# Side-chain replacements in a minibinder against a response regulator

The target sequence comes from a Methanomicrobiales response regulator with CheY-like receiver, AAA-type ATPase and DNA-binding domains: MMRKIMLVEDDQPILDMMDILLRRIGYEPVLVPDVLDALERVKSDPPALILLDIMMTPMNGWEFLEKLRTEYNIRELPVILFTASPSVEERLALMKDPYLGVLQKPVSIPELKAGLEKFLGKPE

The starting design was a 64-residue minibinder: MTEKEKQSLKDVKQLIEIIKRMIREGKDTPELRRFLAALLAQKKSGEESGEIDLETVIKKYLEW

In silico complex, binder last:
Amino acid sequence: MMRKIMLVEDDQPILDMMDILLRRIGYEPVLVPDVLDALERVKSDPPALILLDIMMTPMNGWEFLEKLRTEYNIRELPVILFTASPSVEERLALMKDPYLGVLQKPVSIPELKAGLEKFLGKPE
Amino acid sequence: MTEKEKQSLKDVKQLIEIIKRMIREGKDTPELRRFLAALLAQKKSGEESGEIDLETVIKKYLEW
């Protein structure tokens, strides 16, 4: 059974492409375009890891992460921020969250695989 | 054609349509154009002989 990777992203072409790519590198994608629905789905059906876009509405990825870690007290579920934003590294350093990573767009497939394996090990 | 080859051809066709949509939406870069060309070559090979190596194409050409 393939481990589930939740992708929280509102750009439909990116969701469609990542569905294909995640399956081919050995994961089961859980595609969630609505950031508010994603919080509820993590509670009811937790994934092995969350790929999280920062630039979303009505709740951005930082707000999502804060709710996940504090309100829901889910502190050990890996989250990788998947973003084009250039300012992520400074904020990441201040947070001191060992279960938080970043993949900056544009992301190659080797970079995606390496980022996932850092938290999950090899997919088979 | 094997089931794996059929799935790979479906994946190639889906990726082609996604990339064309991205280009139409203004994400038109030389990198995407090269990926599209490689995918089109894979589609042709898959339709003619069943030979598809999507893993190598994705690894070599995809950066988004």

The site centred on a hydrophobic patch formed by target Pro13, Met17, Met18, Ile20, Leu21, Phe82, Val107 and Ile109, bordered by the charged Asp11, Asp16 and Arg24. The binder covered it mainly with helix 1, helix 3 and its C-terminal loop. All structures and binding effects described here were computed, and none was measured.

## Round 1: Glu55Gln

Binder Glu55, in helix 3, formed a salt bridge with target Arg24. With glutamine there, predicted binding was reduced, and the starting design remained the running best. The variant could not be placed reliably on the target. Glutamine is similar in size but neutral, so the lost charge probably mattered.

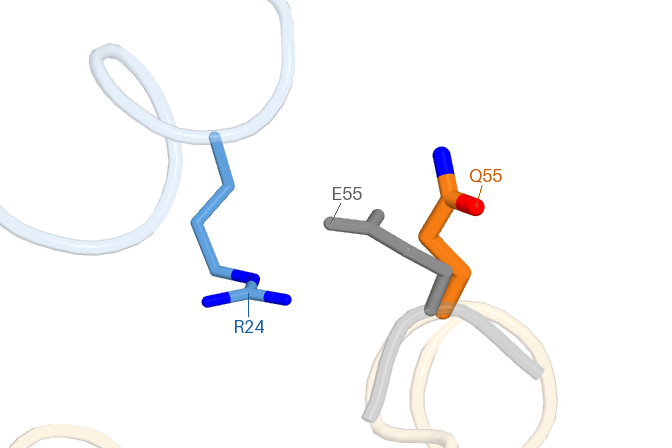
Glu55Gln laid onto the earlier pose beside target Arg24, with the old side chain gray, the new one orange and the target's residues blue. The close-ups each come from a single predicted structure, whose polar contacts are dashed; the description keeps to bonds found in a majority of the models.

## Round 2: Glu25Arg + Leu54Lys

Binder Glu25, in helix 1, grazed target Pro13, while Leu54, in helix 3, lay against target Arg24. The variant was predicted to bind far worse and was dropped. Its pose was uncertain. Lysine may have repelled Arg24, though neither replacement was tested alone.

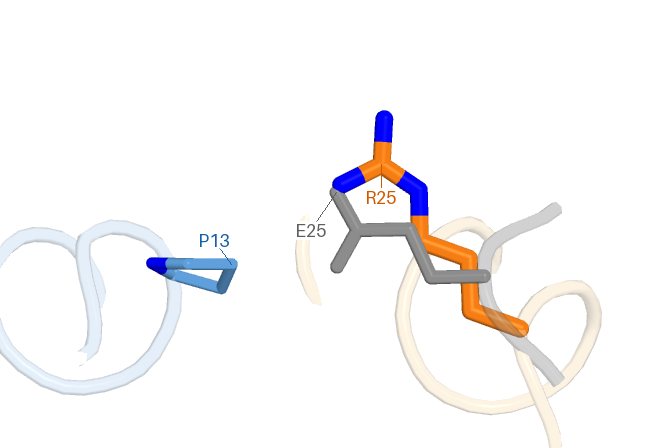
Glu25Arg beside target Pro13.

## Round 3: Leu54Glu + Trp64Glu

Binder Leu54 touched target Arg24. The terminal Trp64 nestled among target Met17, Met18, Leu21, Phe82, Val107 and Leu112, sharing a backbone hydrogen bond with Val107. Predicted affinity was far lower, and the pair was discarded. No dependable pose emerged, but putting a carboxylate in so hydrophobic a pocket would probably be costly.

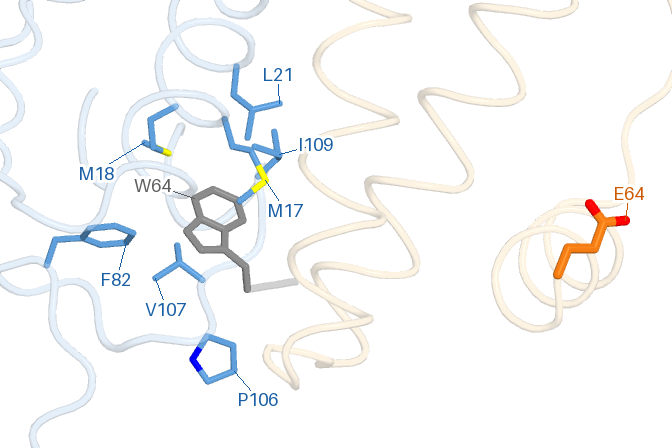
Trp64Glu laid onto the earlier pose, among target Met17, Met18, Leu21, Phe82 and Val107.

## Round 4: Asp11Trp + Glu25Val

In helix 1, binder Asp11 touched target Ile20 and paired with target Arg24, while Glu25 skimmed target Pro13. The modelled interaction got much weaker, leaving the starting design in place. The binding geometry was unresolved, although trading a salt bridge for a bulky ring is a plausible cause.

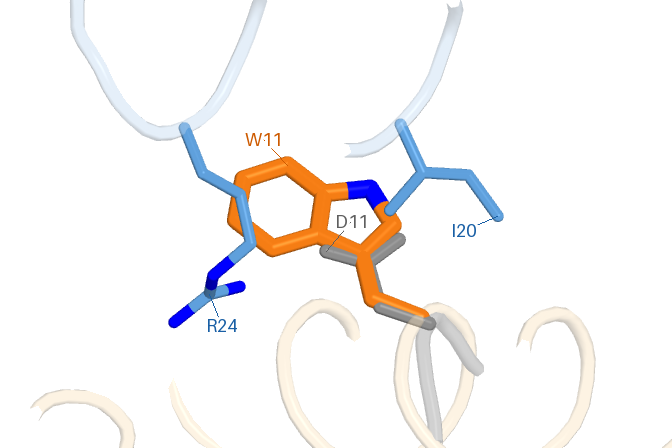
Asp11Trp laid onto the earlier pose, with target Ile20 and Arg24.

## Round 5: Asp11Glu + Ile18Val

Binder Asp11 bridged to target Arg24, and Ile18, two turns along helix 1, rested on target Pro13, Asp16 and Met17. Predicted binding was greatly reduced, and neither replacement was kept. Without a trustworthy pose, the cause is open: glutamate's extra carbon may have misaligned the salt bridge, or the smaller valine may have left a gap.

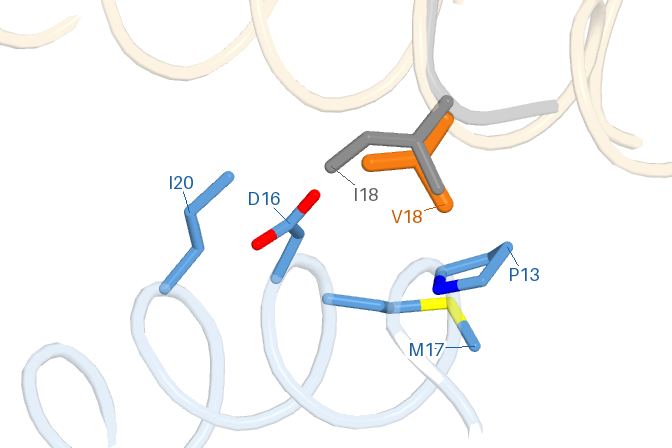
Ile18Val laid onto the earlier pose, with target Pro13, Asp16, Met17 and Ile20.

## Round 6: Glu63Thr

Binder Glu63, in the C-terminal loop, made only glancing contact with target Pro106 and Val107. Predicted affinity was far higher with threonine, and this variant became the running best. Thr63 settled against target Val107 and Ser108. A short, neutral side chain probably suited this target loop better than a long, charged one.

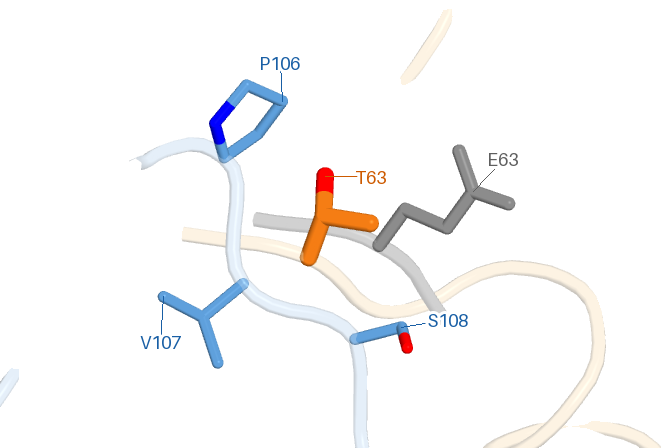
Glu63Thr with target Pro106, Val107 and Ser108.

## Round 7: Leu15Tyr

Binder Leu15, in helix 1, leaned on target Ile20. Predicted binding was essentially unchanged, so leucine stayed. Tyrosine touched target Met17 and Ile20 and hydrogen-bonded to the backbone of Met17 and Leu21, while binder Met22 gained contact with Met17. However, binder Ile58 and Leu62 lost target Leu21, and Thr63 lost target Val107, which may have cancelled the gains.

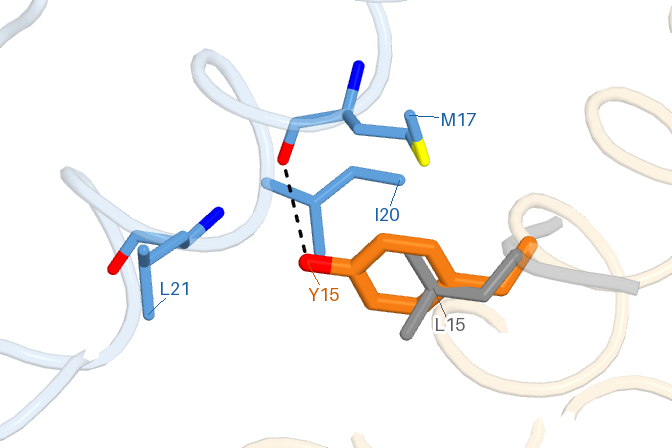
Leu15Tyr with target Met17, Ile20 and Leu21.

## Round 8: Ile19Val + Trp64Ile

Binder Ile19, in helix 1, hardly reached target Met17. In the running best, Trp64 contacted target Ile14, Met18, Phe82, Val107 and Leu112. The modelled interaction got stronger, and both replacements were carried forward.

Val19 remained peripheral. Ile64 touched target Met18, Phe82 and Val107 and kept the backbone hydrogen bond, while binder Met22 gained contact with target Met17. A compact hydrophobic residue may have fitted the pocket more easily, but the two effects were not separated.

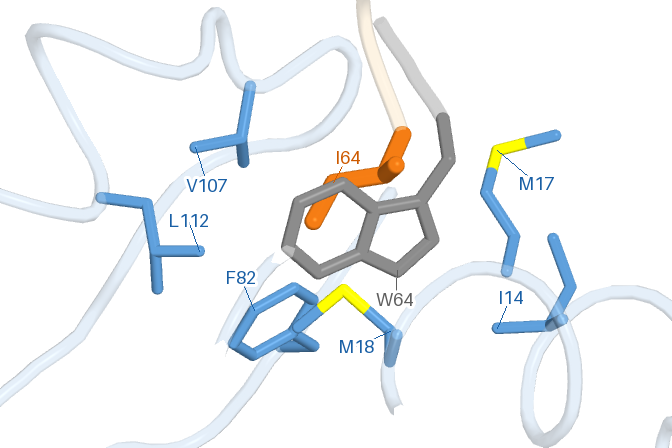
Trp64Ile among target Ile14, Met17, Met18, Phe82, Val107 and Leu112.

## Round 9: Gln14Met + Ile64Met

Binder Gln14, in helix 1, lay on target Ile20, and Ile64 occupied the pocket at target Met18 and Phe82. This pair was predicted to bind much worse and was set aside. Met14 still touched Ile20, but Met64 held no stable contact. Binder Lys59, Leu62 and Thr63 also lost target Pro110, Leu21 and Val107, respectively, suggesting that flexible methionine failed to anchor the C-terminus.

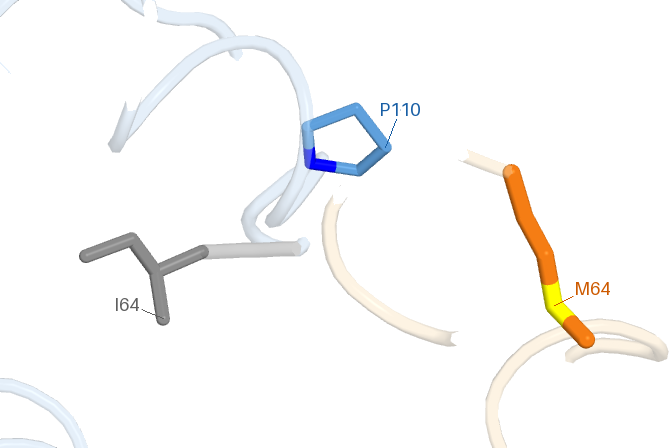
Ile64Met with target Pro110, the old binder laid onto the new pose.

## Round 10: Ser8Asp

Binder Ser8, in helix 1, hydrogen-bonded to target Arg24. Aspartate left predicted affinity about the same, and serine was retained. Asp8 formed a salt bridge with Arg24, perhaps adding little because that arginine already had two acidic partners.

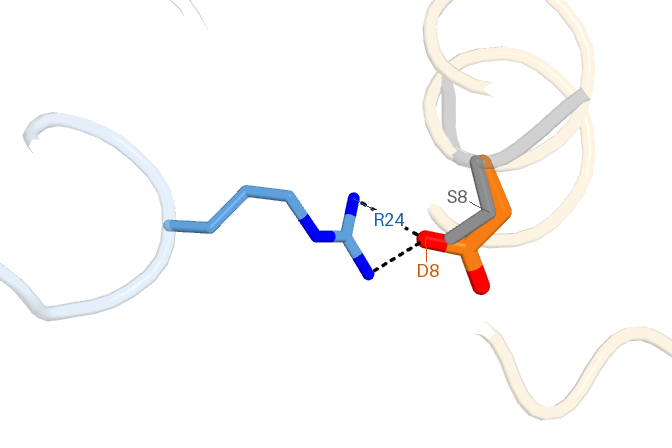
Ser8Asp beside target Arg24.

## Round 11: Arg21Val + Glu25Ile

In helix 1, binder Arg21 touched target Pro13 and formed a salt bridge with target Asp16, while Glu25 brushed Pro13. The modelled interaction was about as strong as before, and the running best stood. Both new side chains only grazed Pro13. The lost salt bridge may have been worth little, as is common where water competes for the charges.

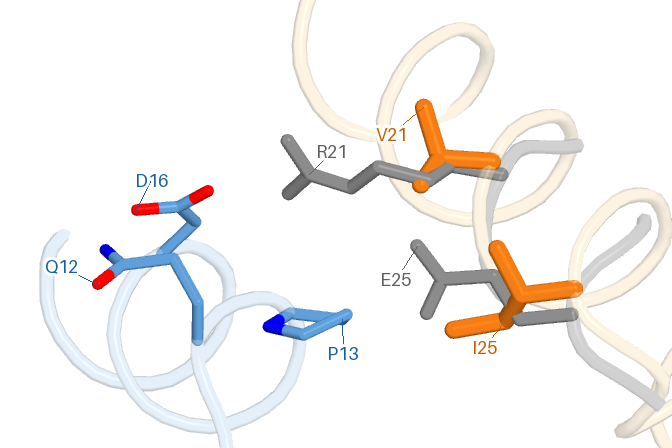
Arg21Val + Glu25Ile with target Gln12, Pro13 and Asp16.

## Round 12: Glu55Asp + Lys59Asp

In helix 3, binder Glu55 paired with target Arg24, and Lys59 rested on target Pro110. Predicted binding was improved, making this variant the running best. Asp55 preserved its salt bridge, while Asp59 stayed on Pro110 and added a bridge to target Lys113. Reversing the charge near that lysine is the likely explanation, although the shorter acid at 55 may also have contributed.

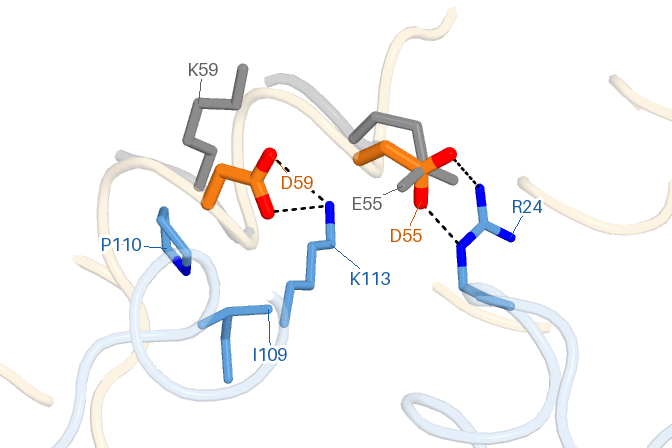
Glu55Asp + Lys59Asp with target Arg24, Ile109, Pro110 and Lys113.

## Round 13: Arg21Ile + Leu62Tyr

Binder Arg21 engaged target Pro13 and Asp16, and the loop residue Leu62 covered target Met17, Leu21 and Ile109. Predicted affinity hardly moved, so neither replacement was adopted. Ile21 kept only Pro13, and Tyr62 kept all of leucine's partners. Binder Leu15 and Phe35 gained target Leu21 and Met17, respectively, but binder Glu25 came close to the like-charged target Asp11, possibly offsetting that packing.

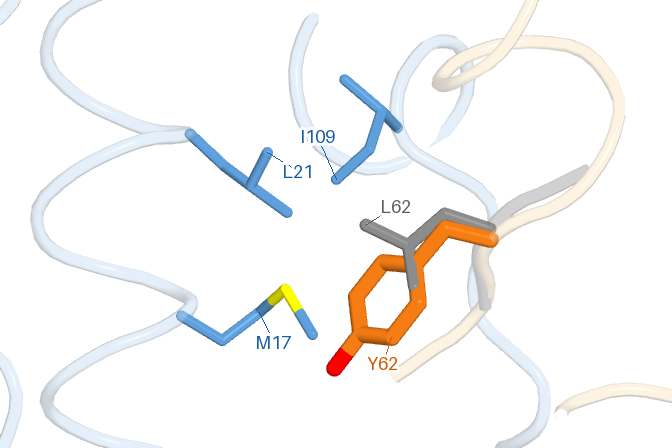
Leu62Tyr with target Met17, Leu21 and Ile109.

## Round 14: Gln7Arg

Binder Gln7, early in helix 1, scarcely met target Arg24. Predicted binding was effectively unchanged, and glutamine stayed. Arg7 only skirted target Arg23 and Arg24, probably too loosely for its charge to matter.

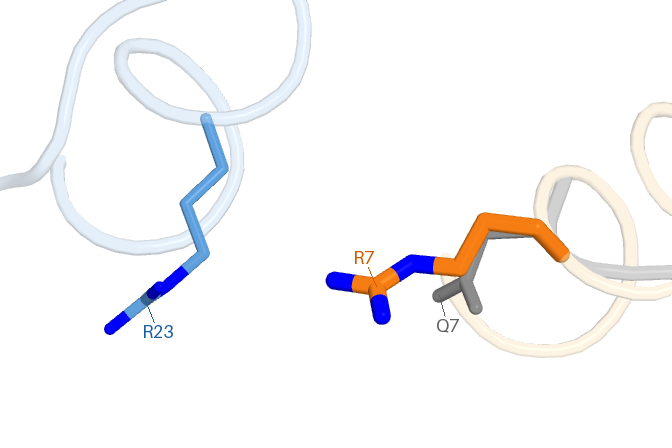
Gln7Arg beside target Arg23.

## Round 15: Arg21Phe

Binder Arg21 still lay on target Pro13 and paired with target Asp16. The variant was predicted to bind about equally well and was not kept. Phe21 held the Pro13 contact without the salt bridge, again suggesting that this charge pair was dispensable.

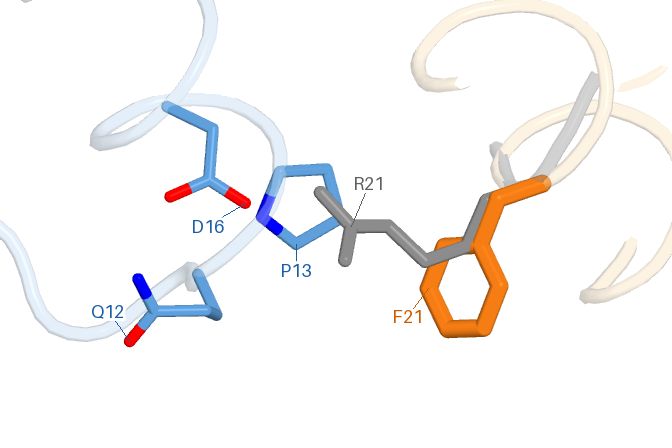
Arg21Phe with target Gln12, Pro13 and Asp16.

## Round 16: Lys27Gln + Thr63Ser

Binder Lys27, in the loop after helix 1, formed a salt bridge with target Asp11, and Thr63 contacted target Pro106, Val107 and Ser108. Predicted affinity stayed roughly level, and the running best was retained. Gln27 made only faint contact with Asp11, and Ser63 touched just Pro106. The gain in round 6 may therefore have owed more to removing glutamate than to threonine's particular contacts.

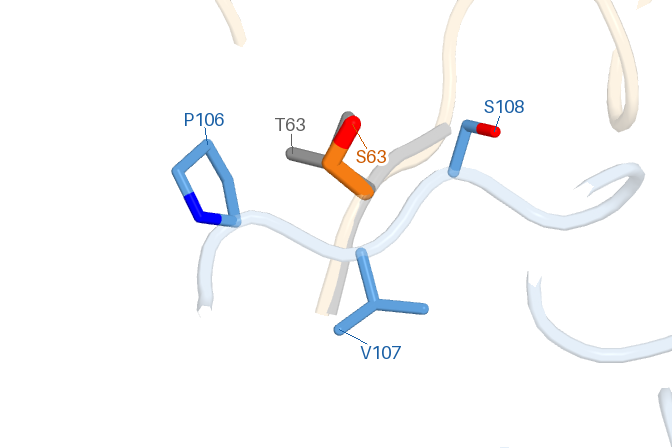
Thr63Ser with target Pro106, Val107 and Ser108.

## The overall best design

The best design carried Ile19Val + Glu55Asp + Lys59Asp + Glu63Thr + Trp64Ile. It was predicted to bind far better than the start, with a confidently modelled interface.

Its sequence was: MTEKEKQSLKDVKQLIEIVKRMIREGKDTPELRRFLAALLAQKKSGEESGEIDLDTVIDKYLTI

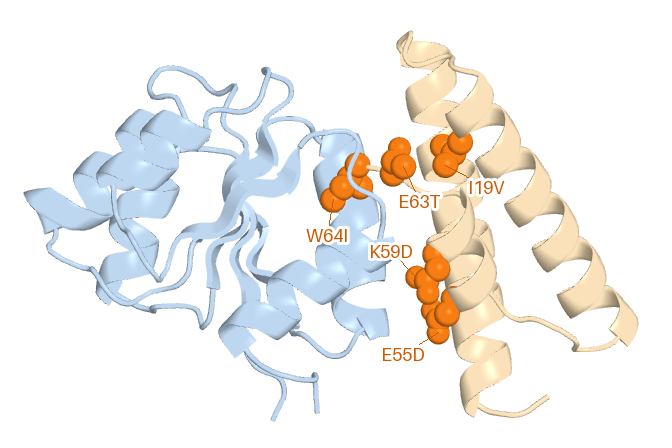
The whole final complex, with the target pale blue, the binder pale orange and side chains that differ from the start as orange spheres.

## What this target wants from a binder

The predictions favored hydrophobic cover for the central patch, supplied by binder Leu15, Ile18, Met22, Ile58 and Leu62. At the C-terminus, they favored a small neutral residue at 63 and isoleucine at 64, seated against target Met18 and Phe82 with a backbone hydrogen bond to Val107. They also favored acids at binder positions 11 and 55, facing target Arg24, and at 59, facing target Lys113.

Binder positions 7, 8, 21 and 27 tolerated the replacements tried, and 15 and 62 accepted tyrosine without predicted gain. The models argued against glutamine at 55 and glutamate at 63. On the less certain evidence of paired replacements, they also disfavored a charge at 54, glutamate or methionine at 64, a larger residue at 11 and a smaller one at 18.